# Refining a nanobody against a BolA protein

The target is a BolA protein from Rhodospirillales bacteria. The site considered here lies mainly near its N terminus, where a helix, a short loop and a strand display many charged side chains.

Target sequence: MDYRTRIEDKLTRHLEPVRLRIKDVSHRHAGHADRRVSDAPEGGETHFSVEVVSARFDGMARLARHRLVNELLADELKERVHALQLRTLTPAEDAAAADSPRRR

Starting nanobody (VHH) sequence: EVQLLESGGGEVQPGGSLRLSCAASGFIIGSNLMSWYRQAPGKQREWVSVIRPNGGTTYAESVKGRFTISRDNAKNTLYLQMSSLRAEDTAVYYCTSLQKDPETGDYRRLYWGQGTLVTVKP

Co-folded model of the target and the binder:
Amino acid sequence: MDYRTRIEDKLTRHLEPVRLRIKDVSHRHAGHADRRVSDAPEGGETHFSVEVVSARFDGMARLARHRLVNELLADELKERVHALQLRTLTPAEDAAAADSPRRR
Amino acid sequence: EVQLLESGGGEVQPGGSLRLSCAASGFIIGSNLMSWYRQAPGKQREWVSVIRPNGGTTYAESVKGRFTISRDNAKNTLYLQMSSLRAEDTAVYYCTSLQKDPETGDYRRLYWGQGTLVTVKP
Repeated sequence: MDYRTRIEDKLTRHLEPVRLRIKDVSHRHAGHADRRVSDAPEGGETHFSVEVVSARFDGMARLARHRLVNELLADELKERVHALQLRTLTPAEDAAAADSPRRR
Repeated sequence: EVQLLESGGGEVQPGGSLRLSCAASGFIIGSNLMSWYRQAPGKQREWVSVIRPNGGTTYAESVKGRFTISRDNAKNTLYLQMSSLRAEDTAVYYCTSLQKDPETGDYRRLYWGQGTLVTVKP
């Protein structure tokens, strides 16, 4: 099972998201001197952008939400995933963000 | 309108078998991430199994080897075949759907069925 599928599986099982986006962004920074990105092994899966919308985040500060996601994905972070870019929203926060025209 | 309607629950003796069905309408289940969850009285809801759009399946450790998730895309129906049932399997079982956007690949719109009760007699 590839790392994207492992991440998807763990986040859906534990967070019951109403919306989930997972993108492999391992090569996004290849244009400038980020040595870790340019050293990424062939096949990617070292950097992911994750947006997760879940009612399980209700009442949690953003730091606590990020800690929870990192704990859920501890194995993946230990093995191959070097970085997660996280956006962690409640359904109410997601609805408010969708009304913003500044999401160019 | 999206609907998920579970059926097939009932009372069963320990060691028995049941097949749960979840009839879906308003979307095509083969495109979605389809799951079973359960909630025993006084306990938190727990994940049981998933079948992904590509057909891959995963199970909670407590049910692995005893439960089988499957789908019939022609009937737009999700199944959970349960065997070797135990008292701890007593719960309301819920079918869920998480829709995949075919253009972006993002998952969205989590829907829940109303549940079907499974009781395993002591």

All structures and outcomes here are computed predictions, and no binding has been measured. Residues are numbered sequentially along each chain, not by an antibody scheme. Each variant is made from, and compared with, the best design so far, called the parent. The starting nanobody has no reliable placement on the target.

## 1. Y107T

Y107T, in CDR3, is predicted to bind much more tightly. The nanobody now adopts a defined pose, with Thr107 against Arg19 of the target strand. A small, β-branched residue may suit an extended backbone here better than bulky tyrosine. This variant becomes the parent.

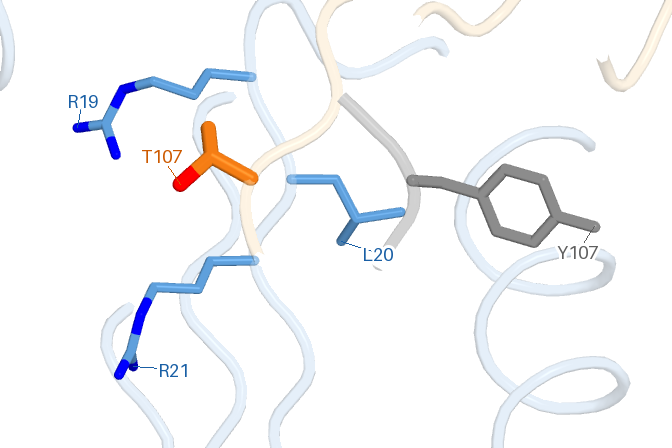
Y107T near target Arg19, Leu20 and Arg21 (blue), with the old side chain (gray) overlaid on the pose of the new (orange). Dashes in these pictures mark polar contacts in a single prediction; the description keeps to bonds found in a majority of the models.

## 2. T57I/D106Y

With T57I/D106Y, in CDR2 and CDR3, predicted binding is weaker. Neither residue at binder position 57 makes lasting contact. Tyr106 still lies against target Arg21 and Lys23 and adds a backbone hydrogen bond to Ile22, but losing a negative charge beside two basic residues may outweigh that. The parent is kept.

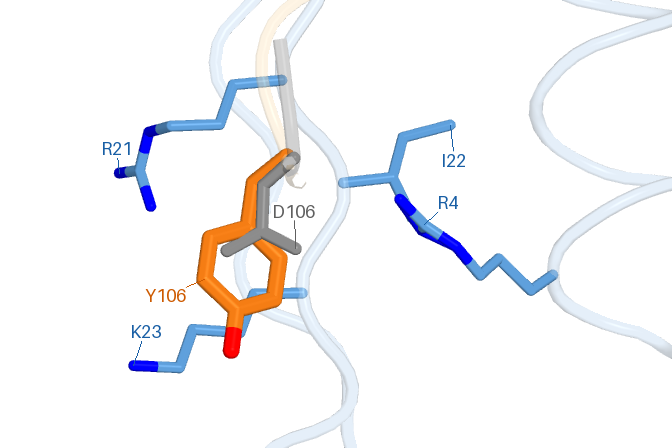
D106Y beside target Arg21, Ile22 and Lys23.

## 3. N54D/L98R

The CDR2 and CDR3 pair N54D/L98R is predicted to bind much worse and is dropped. In the parent, Asn54 has no consistent partner, while Leu98 rests on Glu8 and Thr12 of the target helix. Arginine may fit poorly there, but the variant has no dependable pose to inspect.

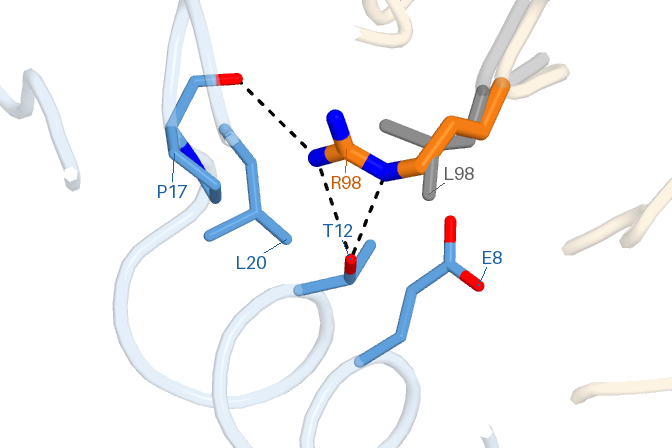
L98R with target Glu8, Thr12, Pro17 and Leu20.

## 4. R52Y/Q99I

R52Y/Q99I is predicted to bind much more tightly. In CDR2, Tyr52 replaces arginine's salt bridge to target Asp9 with a hydrogen bond, and packs against both Met1 and Asp9. Binder Leu33 and Leu98 gain contacts with target Glu8 and Leu20, respectively. CDR3 position 99 makes no steady contact, so the ring is the likelier cause, though this is not isolated. Both mutations carry forward.

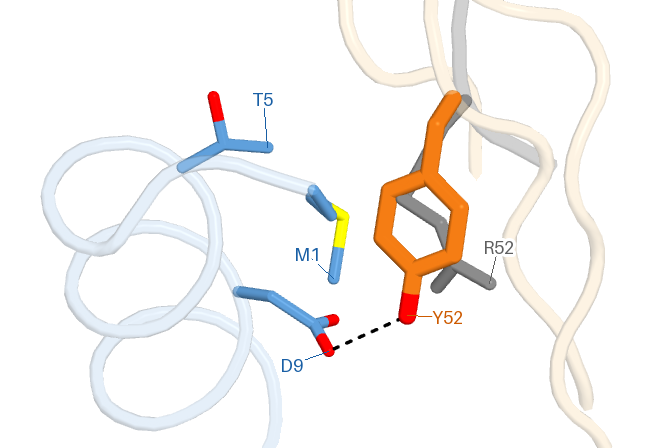
R52Y beside target Met1, Thr5 and Asp9.

## 5. Y52R/R109Y

Y52R/R109Y is predicted to bind much more weakly. Arg52 regains its salt bridge to target Asp9, but the added packing of binder Leu33 and Leu98 disappears. In CDR3, Tyr109 keeps contact with target Arg19. The helix seems to prefer a ring at position 52 to a charge pair, and the parent stays.

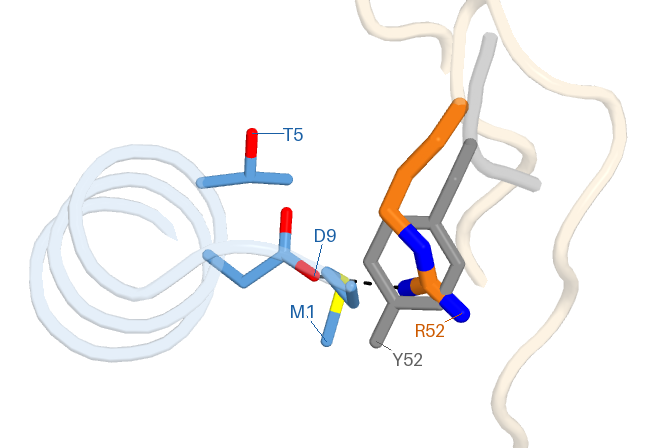
Y52R beside target Met1, Thr5 and Asp9.

## 6. T104D/R109Y

The CDR3 variant T104D/R109Y is predicted to bind better and becomes the parent. Asp104 forms a salt bridge with target Arg21, where threonine had no partner. Tyr109 lies on target Arg19 without arginine's like charge, and binder Asp106 gains a backbone bond to target Ile22. Both mutations plausibly suit the basic strand, which also points to Y52R as the liability in variant 5.

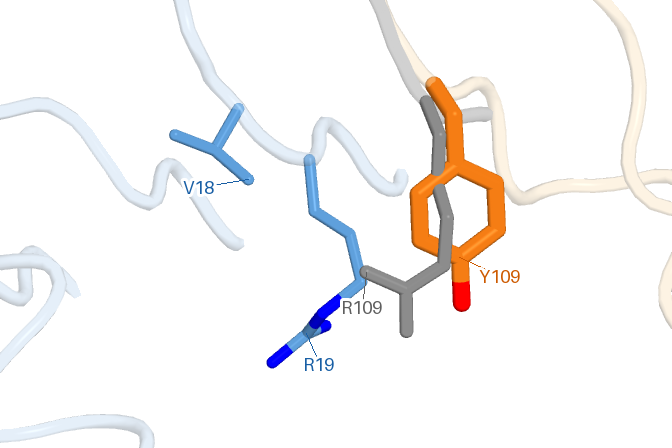
R109Y beside target Val18 and Arg19.

## 7. R108E/Y109Q

Predicted binding is much weaker for R108E/Y109Q, also in CDR3. The parent's Arg108 forms a salt bridge with target Glu8 and a backbone bond with Leu20. The variant docks differently, with Glu108 paired to target Arg62 and Gln109 against target Ala83 and Leu84. Charge reversal probably disfavors the original pose, and neither mutation is kept.

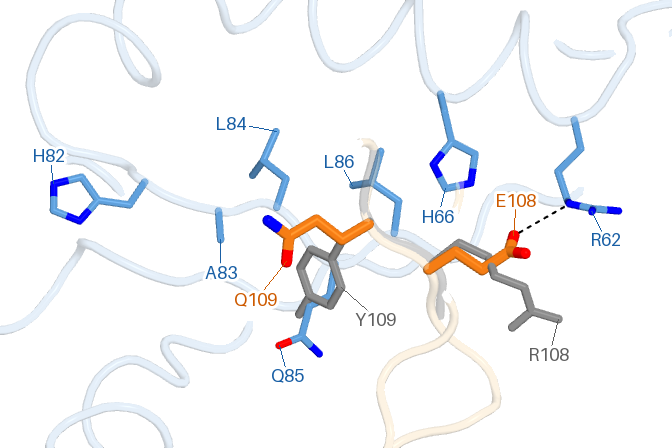
R108E/Y109Q near target Arg62, Ala83, Leu84 and Leu86, with the parent overlaid on the variant's pose.

## 8. Y109W/L110K

Y109W/L110K is predicted to bind worse and is set aside. Trp109 still covers target Arg19. Next along CDR3, Lys110 keeps the backbone bond to target Val18 but loses leucine's contacts with Thr12, Glu16 and Pro17. Framework Arg45 also loses its salt bridge to target Glu16. Lysine may be too polar for this patch.

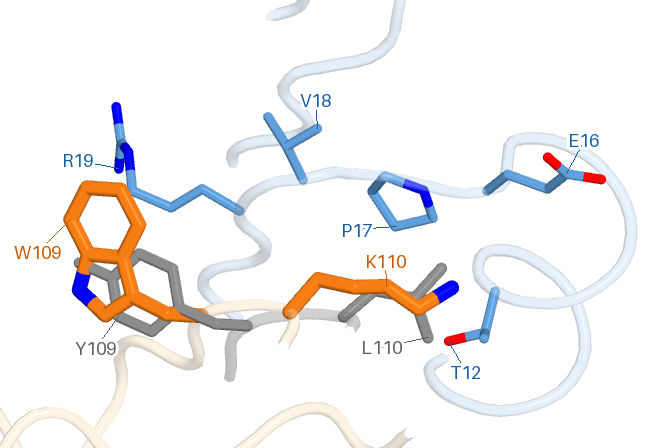
Y109W/L110K with target Thr12 and Glu16 through Arg19.

## 9. R108W/L110M

The variant R108W/L110M is predicted to bind much more weakly. Trp108 lies against target Arg4 and Glu8 but cannot form a salt bridge. Met110 preserves leucine's packing without the backbone bond to target Val18. Either loss could matter, and the parent stands.

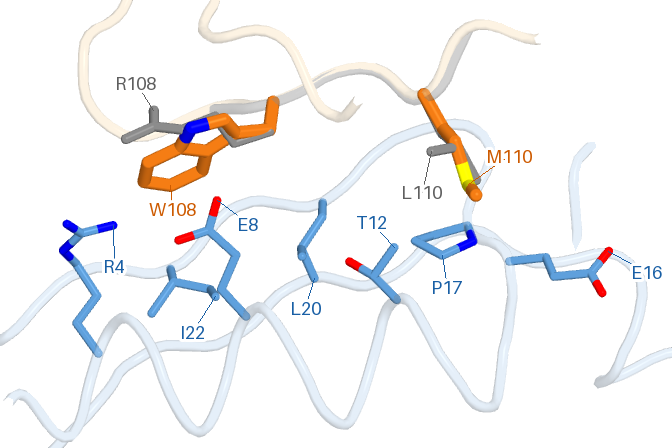
R108W/L110M with target Arg4, Glu8, Thr12, Glu16 and Pro17.

## 10. D104S

D104S leaves predicted binding about the same and is not adopted. Binder positions 104 and 106 both lose salt bridges to target Arg21, while binder Leu33 and Leu98 pack more extensively. The charge on Asp104 thus seems dispensable, suggesting that Tyr109 contributes more to the gain in variant 6.

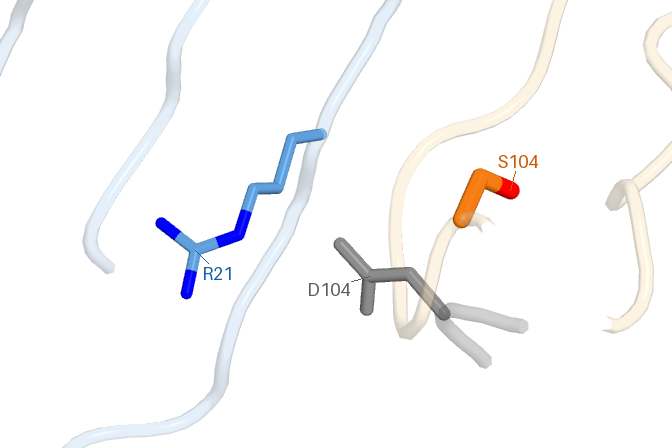
D104S beside target Arg21.

## 11. R108W/Y109E

R108W/Y109E is predicted to bind much worse and is discarded. Trp108 again forfeits the salt bridge to target Glu8. Glu109, despite its complementary charge, leaves target Arg19 and only grazes Val18, while binder Leu110 loses its backbone bond. An opposite charge apparently does not guarantee a contact.

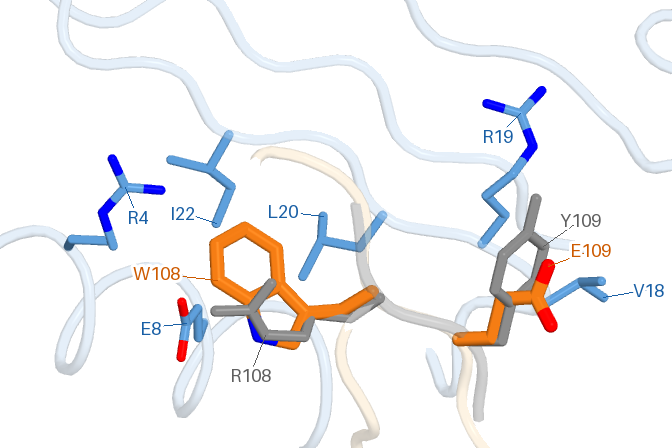
R108W/Y109E with target Arg4, Glu8, Val18 and Arg19.

## 12. L33V/L110I

L33V/L110I is predicted to bind about as well as the parent, which is retained. In CDR1, Val33 gives up target Asp9 and just brushes Glu8. Ile110 trades leucine's contacts, including the backbone bond, for packing on target Val18. New framework contacts, Tyr37 with target Arg13 and Gln44 with target Arg56, may compensate.

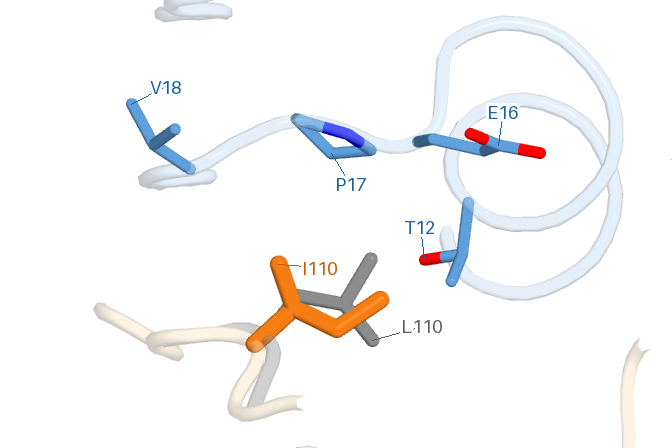
L110I with target Thr12, Glu16, Pro17 and Val18.

## 13. L98H/R108N

For L98H/R108N, the prediction is much weaker binding. His98 leaves target Glu8 and hydrogen-bonds to Thr12, while Asn108 offers target Glu8 a neutral hydrogen bond in place of a salt bridge. These polar contacts seem poor substitutes for the originals, and the parent is unchanged.

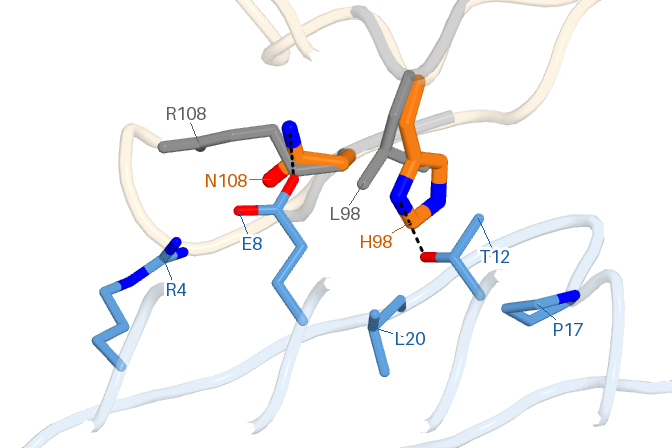
L98H/R108N with target Glu8, Thr12 and Leu20.

## 14. R108Y

R108Y is predicted to bind more weakly. Tyr108 keeps the backbone bond to target Leu20 and both touches and hydrogen-bonds to Glu8. This single mutation suggests that the positive charge is worth having, even with target Arg4 nearby. Arg108 stays.

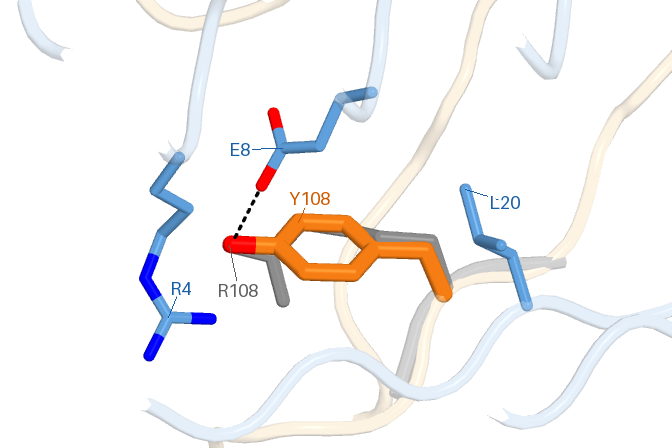
R108Y beside target Arg4, Glu8 and Leu20.

## 15. D106W/R108I

With D106W/R108I, the nanobody is predicted to bind worse. Backbone bonds to target Ile22 and Leu20 survive, but the salt bridges to Arg21 and Glu8 do not. Nonpolar packing apparently fails to make up the difference, so the parent is kept.

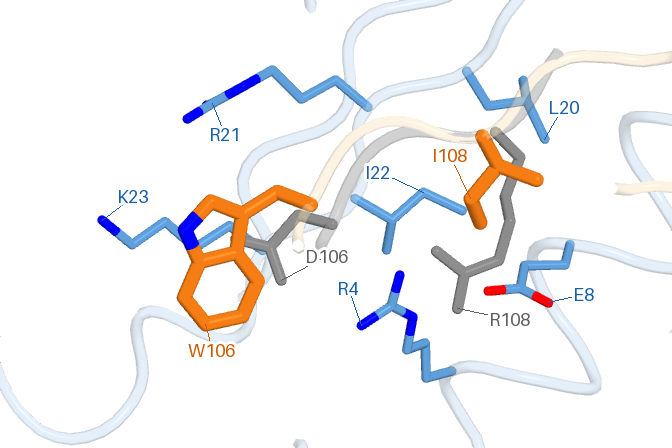
D106W/R108I with target Glu8 and Leu20 through Lys23.

## 16. L33Y/T107I

L33Y/T107I makes little difference to predicted binding and is not carried forward. Tyr33 adds a hydrogen bond to target Asp9 and reaches Thr12. Ile107 spans target Arg19 and Arg21, while binder Asp106 loses its hold on the latter. Gains and losses may cancel.

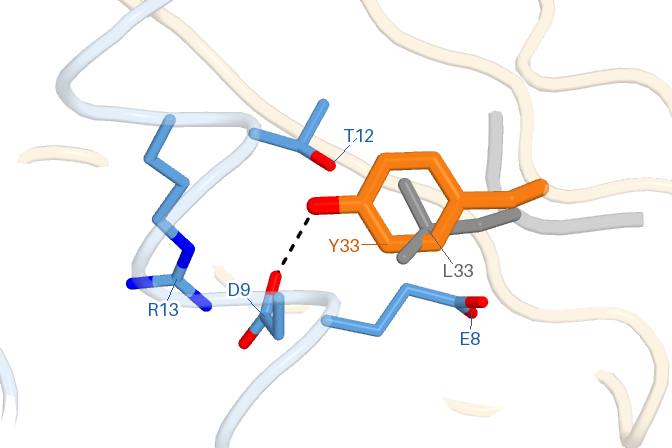
L33Y with target Glu8, Asp9, Thr12 and Arg13.

## 17. L98Y

L98Y is predicted to bind much more weakly. Tyr98 loses leucine's contact with target Glu8, lying instead against Thr12 and Pro17 and hydrogen-bonding to the proline's backbone. The ring is probably too large or polar for this space, and Leu98 remains.

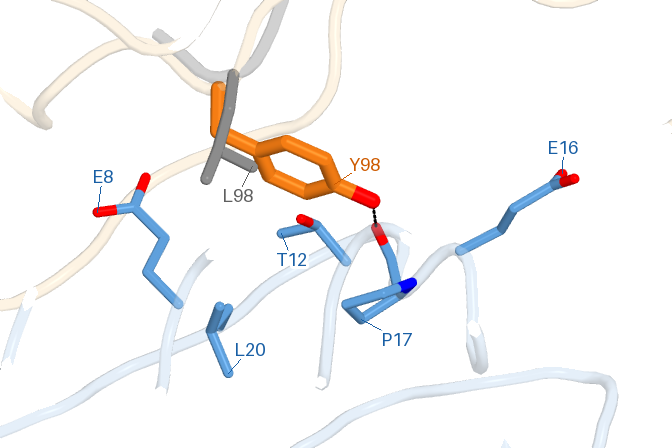
L98Y with target Glu8, Thr12 and Pro17.

## 18. Y52L/L98D

Y52L/L98D is predicted to bind much worse, cannot be placed reliably, and is dropped. Leu52 lacks the hydroxyl to bond with target Asp9, and Asp98 would put a negative charge beside target Glu8. Either could be responsible.

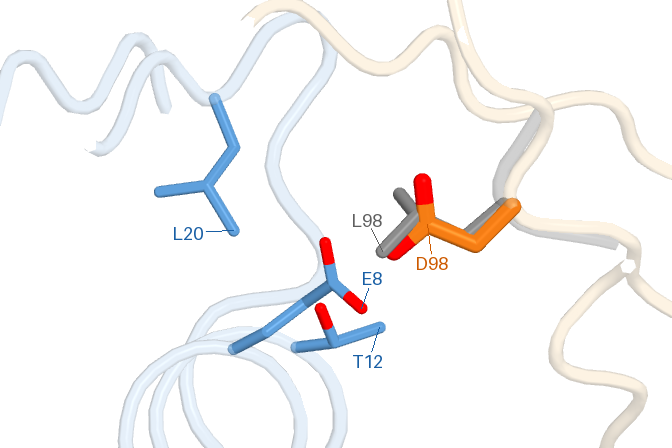
L98D near target Glu8, Thr12 and Leu20, with the variant overlaid on the parent's pose.

## What the target wants from a binder

The best design is variant 6, which carries R52Y/Q99I/T104D/Y107T/R109Y. It has a confidently modelled interface and is predicted to bind much more tightly than the start.

Final sequence: EVQLLESGGGEVQPGGSLRLSCAASGFIIGSNLMSWYRQAPGKQREWVSVIYPNGGTTYAESVKGRFTISRDNAKNTLYLQMSSLRAEDTAVYYCTSLIKDPEDGDTRYLYWGQGTLVTVKP

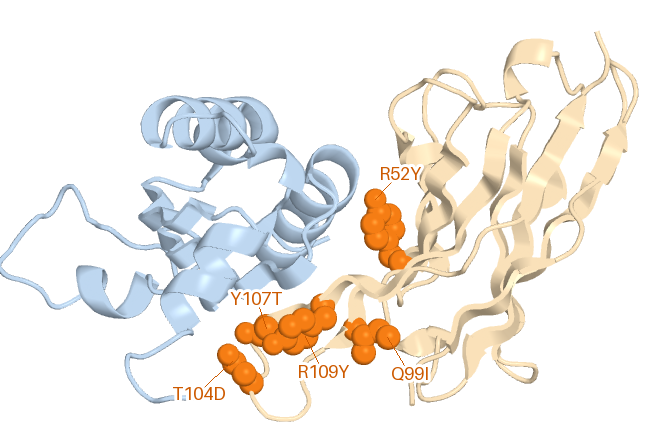
The final complex, with the target pale blue, the binder pale orange and the mutated side chains as orange spheres.

The predictions favor a CDR3 that runs along the target strand, with binder residues 106, 108 and 110 bonded backbone to backbone with target Ile22, Leu20 and Val18. Along this stretch they favor aspartate at 106, a β-branched residue at 107, arginine at 108 to pair with target Glu8, tyrosine at 109 against target Arg19, and leucine or isoleucine at 110.

Against the helix, they favor binder Tyr52 at target Met1 and Asp9, and a compact, nonpolar Leu98. Framework Tyr37, Arg45, Trp47 and Trp112 complete the interface around target Arg13 and Glu16, though none is varied here. Binder positions 33 and 104 appear tolerant.

The changes to avoid, by these predictions, are tyrosine at 107, aromatic or charged residues at 98, and replacement of Arg108 or Tyr52. An added hydrogen bond or salt bridge is not enough in itself to improve predicted binding.